# Mutations in a minibinder against an IS200/IS605 family transposase

A phenylalanine on a β-strand marks the binding site on this Spirosomataceae transposase, with helices bearing charged side chains nearby. The binder has 93 residues. All structures and binding outcomes here are computed, not measured.

Target sequence: MANTYRKVYLHLVFAVKNRNALLDNKWRADLFKYISKTLTNRGHFTLAVNGYHDHIHIFFDYNGKELIEEVVREIKKTSSNYIKERELTSAKFEWQSGYGVFSHGFRERDAIIKYIVNQEAHHSGRSFRNEYLSLLKSFEVDFKDEYVFDFISDK

Starting binder sequence: QRFSFSFSSEELADELIDAMRRAVKALSDDDGSEEDKKSLKRVVRAVLAFARAASERDDDDDDDGDSIEALLQIAKFNAQLYLDDDEFNALFQ

Here is the predicted structure of the unmutated complex.
């Protein structure tokens, strides 16, 4: 084949360890810019990056040239180093182990972008726990309560 | 009534997203280049013109608003990432 045609959109969700509210709004946007550039440098196209004080949503056109696990590992490593090297938090910063990843077709792309861009409005009265459980239900993902609880619980 | 996005209108939206992808890739390779910033600004202006033309139609029953809003948000997101505040405000005042 002379050409490869691909439309694979991935929505990544992960949280700060123990749901600590460490993503300060004063620098959060700069972190999102850094994450977007990391994805672009790896050959993906970032459609949206946003979040709240305790978690992040990343939506991108996946290039299919590396494993999803490799993408997530690189994002978590580089963003964690970005935060630590600049001493952006007074408490120790770590991402929670694990992540959610959800695939979307072309028809869902625009609605997901809108959802991610509006994260501040979504969380004016809604926790990450409720949001993440809703995502799992909407994708009919089976989960064990104890494992999900460790990922989404406040501590 | 709903403005049906003609096949050419949906093609234009897809072309604008592809143009955005190329402009962002160039900026990622050489962040801050004036030529690459000009390319991004051209794409953002094209997106804004497309959205303005769509909003000037009768859109009381327009079900395609999500697609236009998503395109605007992609353009705004990338403009915020790669342009300084003065450049951004000149586009989005």
């Amino acid at each position: 084949m002379a050409n490869t045609y691909r439309k694979v959109y991935l929505h990544l969700v992960f949280a700060v360890k123990n749901r600590n509210a460490l993503l300060d709004n004063k620098w959060r946007a700069d972190l999102f810019k850094y994450i977007s550039k990391t994805l672009t440098n790896r050959g993906h196209f970032t459609l949206a990056v946003n979040g709240y004080h305790d978690h992040i949503h990343i939506f991108f056109d996946y290039n299919g040239k590396e494993l999803i696990e490799e993408v997530v590992r690189e994002i978590k490593k580089t963003s964690s180093n970005y935060i630590k090297e600049r001493e952006l938090t007074s408490a120790k910063f770590e991402w929670q182990s694990g992540y959610g990843v959800f695939s979307h077709g072309f028809r869902e792309r625009d609605a997901i972008i809108k959802y991610i861009v509006n994260q501040e409005a979504h969380h004016s009265g809604r926790s990450f726990r409720n949001e993440y459980l809703s995502l799992l239900k909407s994708f009919e993902v089976d989960f064990k309560d104890e494992y999900v609880f460790d990922f989404i619980s406040d501590k | 009534q709903r403005f049906s996005f003609s096949f050419s209108s949906e093609e234009l939206a897809d072309e604008l997203i592809d143009a955005m992808r190329r402009a962002v890739k160039a900026l990622s390779d050489d962040d801050g280049s004036e030529e690459d910033k000009k390319s991004l600004k051209r794409v953002v202006r094209a997106v804004l013109a497309f959205a303005r033309a769509a909003s000037e139609r009768d859109d009381d029953d327009d079900d395609d608003g999500d697609s236009i809003e998503a395109l605007l948000q992609i353009a705004k997101f990338n403009a915020q990432l790669y342009l300084d505040d003065d450049e951004f405000n000149a586009l989005f005042q």

Initially, binder helix 1 rests against that phenylalanine, target Phe45, while helix 3 contacts target Val49, Ile113 and Val117. Every mutation is in the binder, and each mutant is made from and compared with the best design so far.

## Glu69Asp, Ala70Asn and Ile74Arg

Relative to the starting design, these mutations are predicted to strongly disfavor complex formation. Beforehand, Glu69 forms a salt bridge with target Lys114, and Ala70 and Ile74 both lie against target Ile113. The mutant has no reliable pose, possibly because polar side chains suit that hydrophobic surface poorly.

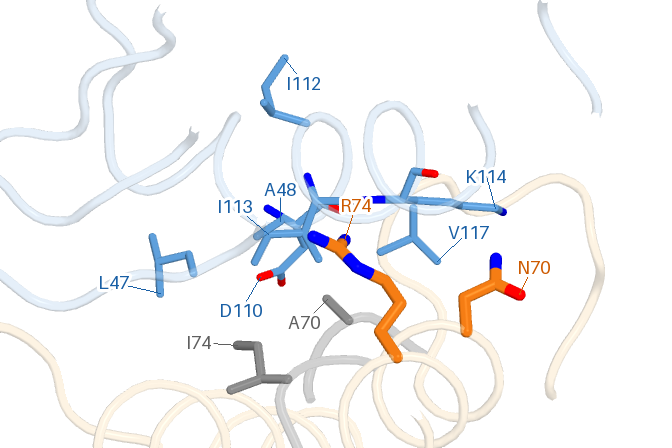
Ile74Arg and Ala70Asn overlaid on the earlier pose near target Asp110 and Ile113, with old side chains gray, new ones orange and target residues blue. Throughout, dashed lines are the polar contacts of just the one model drawn; the text counts only contacts that most of the models share.

## Ala70Leu and Gln73His

With Ala70Leu and Gln73His, the complex is expected to form less readily. Ala70 originally fits against target Asp110 and Ile113, and Gln73 against target Val117; the mutant cannot be placed with confidence. Leucine is nonpolar like alanine, so its size may be the problem, although the histidine could also be responsible.

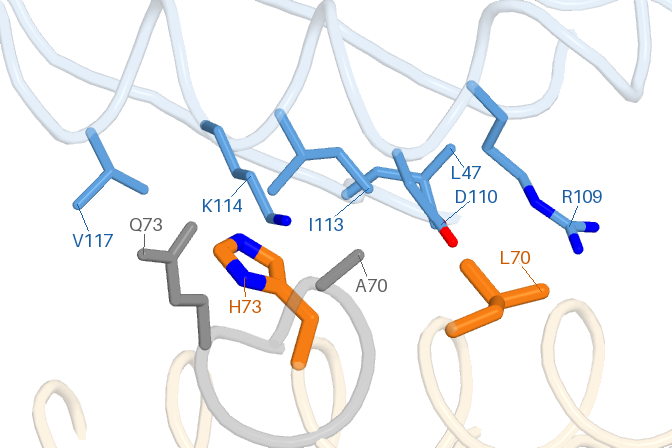
Gln73His and Ala70Leu near target Asp110, Ile113 and Val117.

## Met20Ile and Asp86Glu

The modelled grip of this mutant on the target tightens. Ile20 keeps methionine's contact with target Phe45, and its stiffer, branched side chain may suit the ring better. Position 86, in helix 4, makes no lasting target contact either way, while binder Asp18 gains a salt bridge to target Lys7. Neither mutation is isolated, and both carry forward.

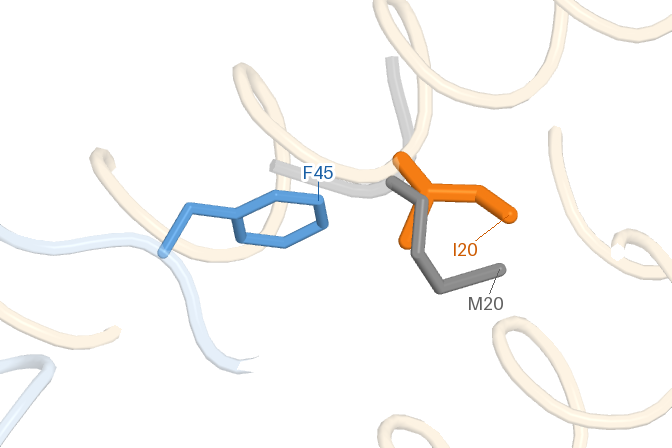
Met20Ile beside target Phe45.

## Leu27Glu, Asp31Leu and Asp36His

Introducing these mutations sharply decreases predicted affinity and leaves the pose uncertain. In the best design so far, none of the three residues (in helix 1, a loop and helix 2) steadily touches the target. The contacts therefore do not explain the loss.

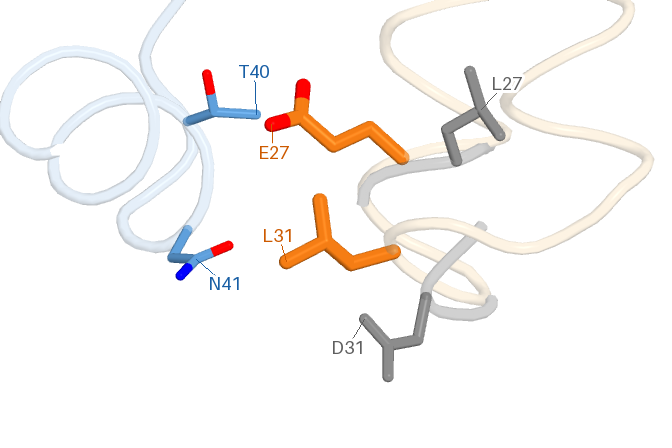
Leu27Glu and Asp31Leu overlaid on the earlier pose near target Thr40 and Asn41.

## Asp66Glu and Leu81Phe

The computed result for this pair is weaker binding. Glu66 trades aspartate's salt bridge with target Lys114 for packing against target Asp110, Ala111 and Lys114, and binder Glu69 loses its bridge too. At the other end of helix 3, Phe81 touches target Lys33 and Lys37, whereas leucine touches Lys33 and Ser36. The larger side chains may fit less comfortably.

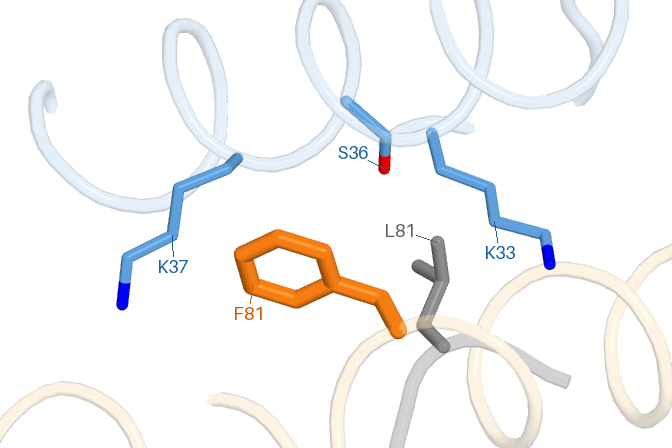
Leu81Phe beside target Lys33, Ser36 and Lys37.

## Ser67Ala and Gln73Gly

Were the binder to take on these mutations, the predicted result would be a loss of binding strength. Alanine lacks the hydroxyl through which Ser67 hydrogen-bonds to target Asp110, and glycine gives up Gln73's contact with target Val117. Either could account for the outcome. Binder Asp18 and Leu81 also lose their contacts with target Lys7 and Ser36, respectively.

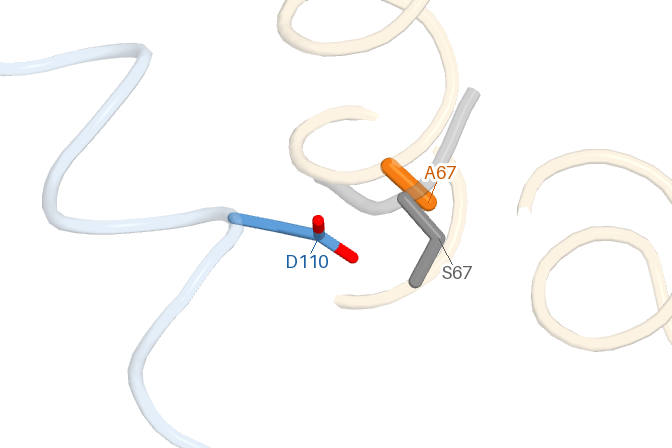
Ser67Ala beside target Asp110.

## Glu10Asp and Ser28Pro

Relative to the best design so far, this pair seems to disfavor complex formation in the model. Position 10 has no stable target contact before or after. Ser28 grazes target Thr40 and Asn41, while Pro28 has no steady partner, and binder Leu81 releases target Ser36. Proline lacks a backbone NH and may distort helix 1.

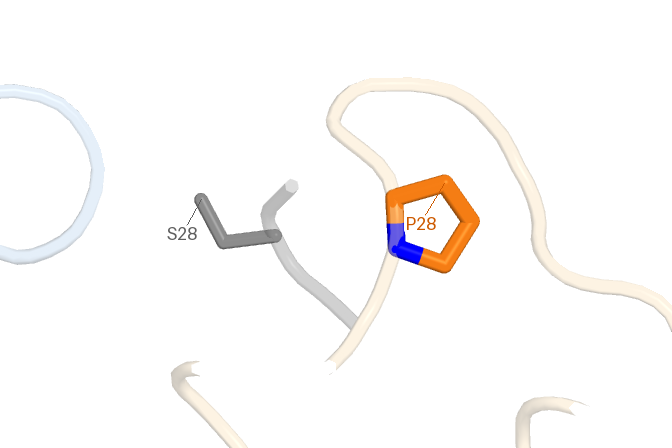
Ser28Pro, with the old binder overlaid on the new pose and no target residue near enough to draw.

## Phe77Ser and Asn78Ile

With these mutations, the complex is predicted to form less readily. Phe77 rests on target Ser36 and Val49; Ser77 instead hydrogen-bonds to the backbone of target Leu47. Ile78 packs against target Phe45 and Leu47, where asparagine only brushes Phe45 and Thr46. The binder shifts, gaining contacts through Leu81 and Tyr82 but losing salt bridges to target Lys7, Arg109 and Lys114, which suggests that the ring helps seat helix 3.

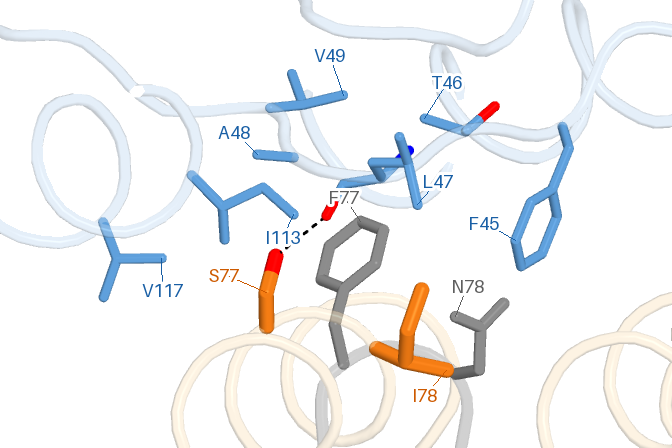
Phe77Ser and Asn78Ile near target Phe45, Leu47 and Val49.

## Ile20Ala, Glu69Lys and Ala70Asn

The predicted grip of this mutant loosens greatly, and no dependable pose emerges. Alanine shortens the side chain that meets target Phe45, lysine reverses the charge facing target Lys114, and asparagine adds polar bulk beside target Ile113. Any of these could contribute.

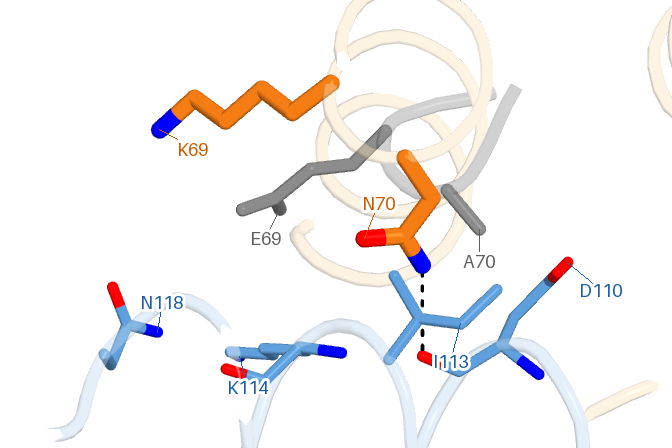
Ala70Asn and Glu69Lys near target Asp110, Ile113 and Lys114.

## Ile17Val, Asp18Val and Ala70Lys

Introducing this set greatly decreases computed affinity, leaving the binder's placement unresolved. Beforehand, Ile17 lightly touches target Phe45 and Arg109, and Asp18 pairs with target Lys7, which valine cannot do. Lys70 could in principle pair with target Asp110, but may be too large for the space alanine occupies.

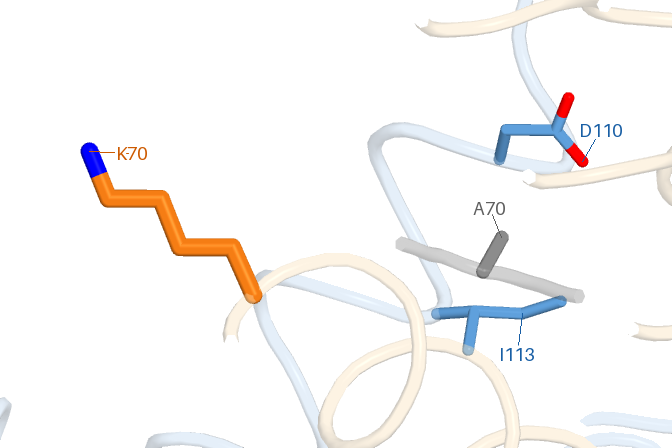
Ala70Lys overlaid on the earlier pose near target Asp110 and Ile113.

## Ile17Thr, Arg21Glu and Leu81Met

Much weaker binding is computed for this mutant, which has no trustworthy pose. Ile17 and Arg21 originally border target Phe45, and Leu81 meets target Lys33 and Ser36. Threonine makes the ring's surroundings more polar, and glutamate may be repelled by target Asp61, arginine's partner in the starting design. The effect of methionine cannot be separated out.

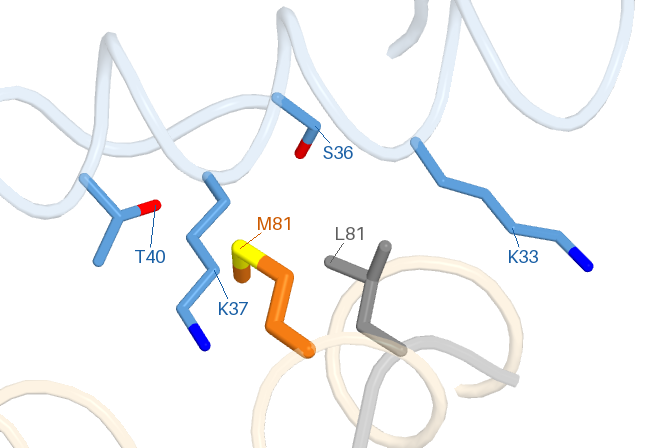
Leu81Met near target Lys33, Ser36 and Lys37.

## Asn78Ser and Leu81Glu

Were the binder to adopt this pair, a loss in binding strength would be expected. Ser78 gives up asparagine's faint contacts with target Phe45 and Thr46. Glu81 hydrogen-bonds to target Ser36 and touches Lys37, but leaves Lys33. It forms no salt bridge with either lysine, so its charge may not repay the loss of leucine's nonpolar surface.

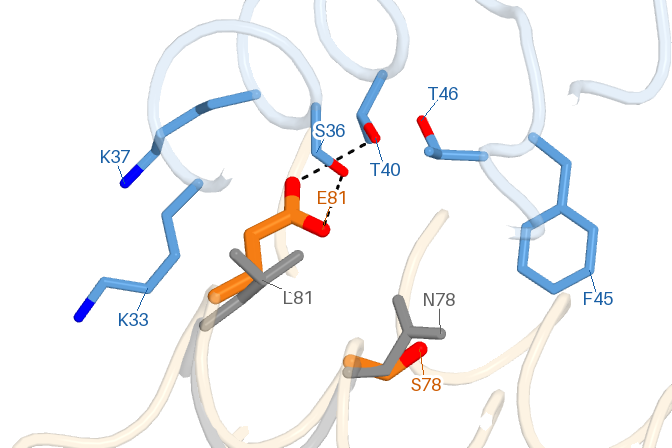
Leu81Glu and Asn78Ser near target Ser36, Lys37, Phe45 and Thr46.

## Val44Gly, Asp66Gly and Leu81Val

Relative to the best design so far, these mutations are predicted to strongly favor complex formation, and all three carry forward. Position 44, in helix 2, stays clear of the target. Gly66 only skims target Asp110, and Val81 lies against target Lys33 and Lys37 instead of Lys33 and Ser36.

Both salt bridges to target Lys114 disappear, as does the one to Lys7, so these appear dispensable. Smaller side chains may let helix 3 settle closer: binder Ile74 now also reaches target Leu47, and binder Phe77 adds target Phe32 and Thr46. No single mutation can be credited.

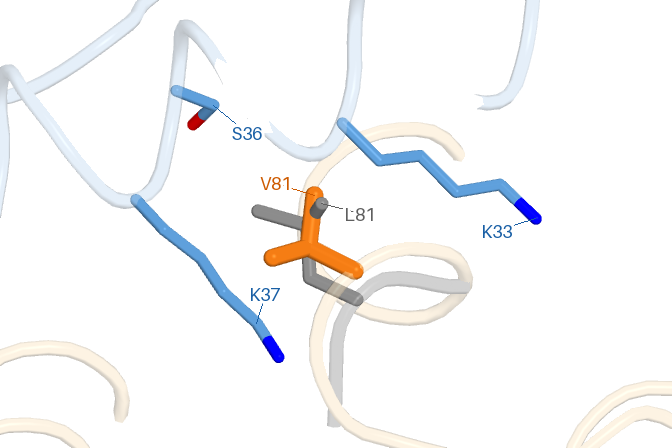
Leu81Val beside target Lys33, Ser36 and Lys37.

## Ala70Phe, Ile74Gln and Phe77Met

With these mutations, the modelled complex forms far less readily and has no reliable pose. Phenylalanine may crowd target Asp110 and Ile113, and glutamine brings a polar group to target Leu47 and Ile113. Methionine removes the ring that meets target Phe32, Ser36, Thr46 and Val49.

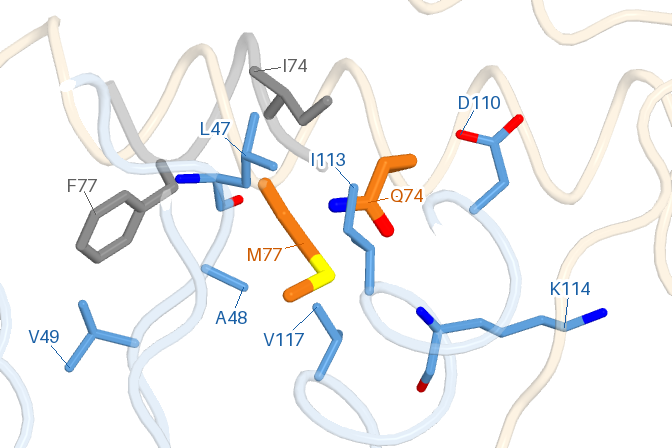
Phe77Met and Ile74Gln overlaid on the earlier pose near target Leu47, Val49 and Ile113.

## Ile74Leu, Phe77Arg and Asn78Ser

The computed grip of this mutant loosens markedly, and its pose is uncertain. Leucine changes the shape presented to target Leu47 and Ile113, while arginine puts a charge where Phe77 meets target Phe32 and Val49. Serine may be too short to keep Asn78's hydrogen bond to the backbone of target Thr46. Arginine is the most drastic change, but it is not tested alone.

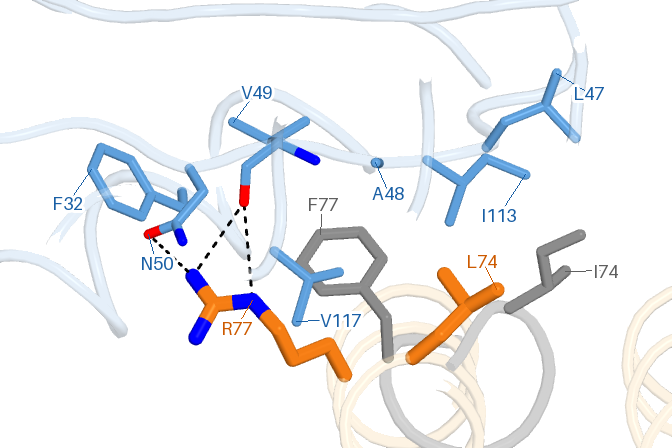
Phe77Arg and Ile74Leu near target Phe32, Leu47, Val49 and Ile113.

## What the predictions favor

The best design overall carries Met20Ile, Val44Gly, Asp66Gly, Leu81Val and Asp86Glu. It has a confidently modelled interface and is predicted to bind far better than the starting design.

Final binder sequence: QRFSFSFSSEELADELIDAIRRAVKALSDDDGSEEDKKSLKRVGRAVLAFARAASERDDDDDDDGGSIEALLQIAKFNAQVYLDDEEFNALFQ

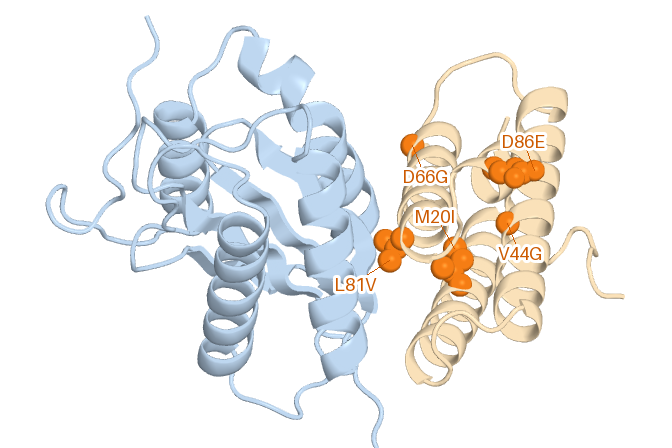
The final complex, with the target pale blue, the binder pale orange and side chains that differ from the start as orange spheres.

Because mutations come in groups, preferences at individual positions are inferences. On binder helix 1, the predictions favor nonpolar Ile17 and Ile20 against target Phe45, with Arg21 covering the ring and pairing with target Asp61.

On binder helix 3, they favor a small Ala70 against target Asp110 and Ile113, a hydrophobic Ile74 against target Leu47 and Ile113, and an aromatic Phe77 against target Phe32 and Val49. Binder Ser67 and Asn78 supply hydrogen bonds to target Asp110 and the Thr46 backbone, and binder Gln73 covers target Val117. Compact side chains appear to suit binder positions 66 and 81.

The predictions argue against enlarging binder residue 70, placing polar or charged groups at 74 and 77, making residue 21 acidic, or putting proline at 28. Overall, close nonpolar fit seems to matter more than salt bridges to the target's lysines.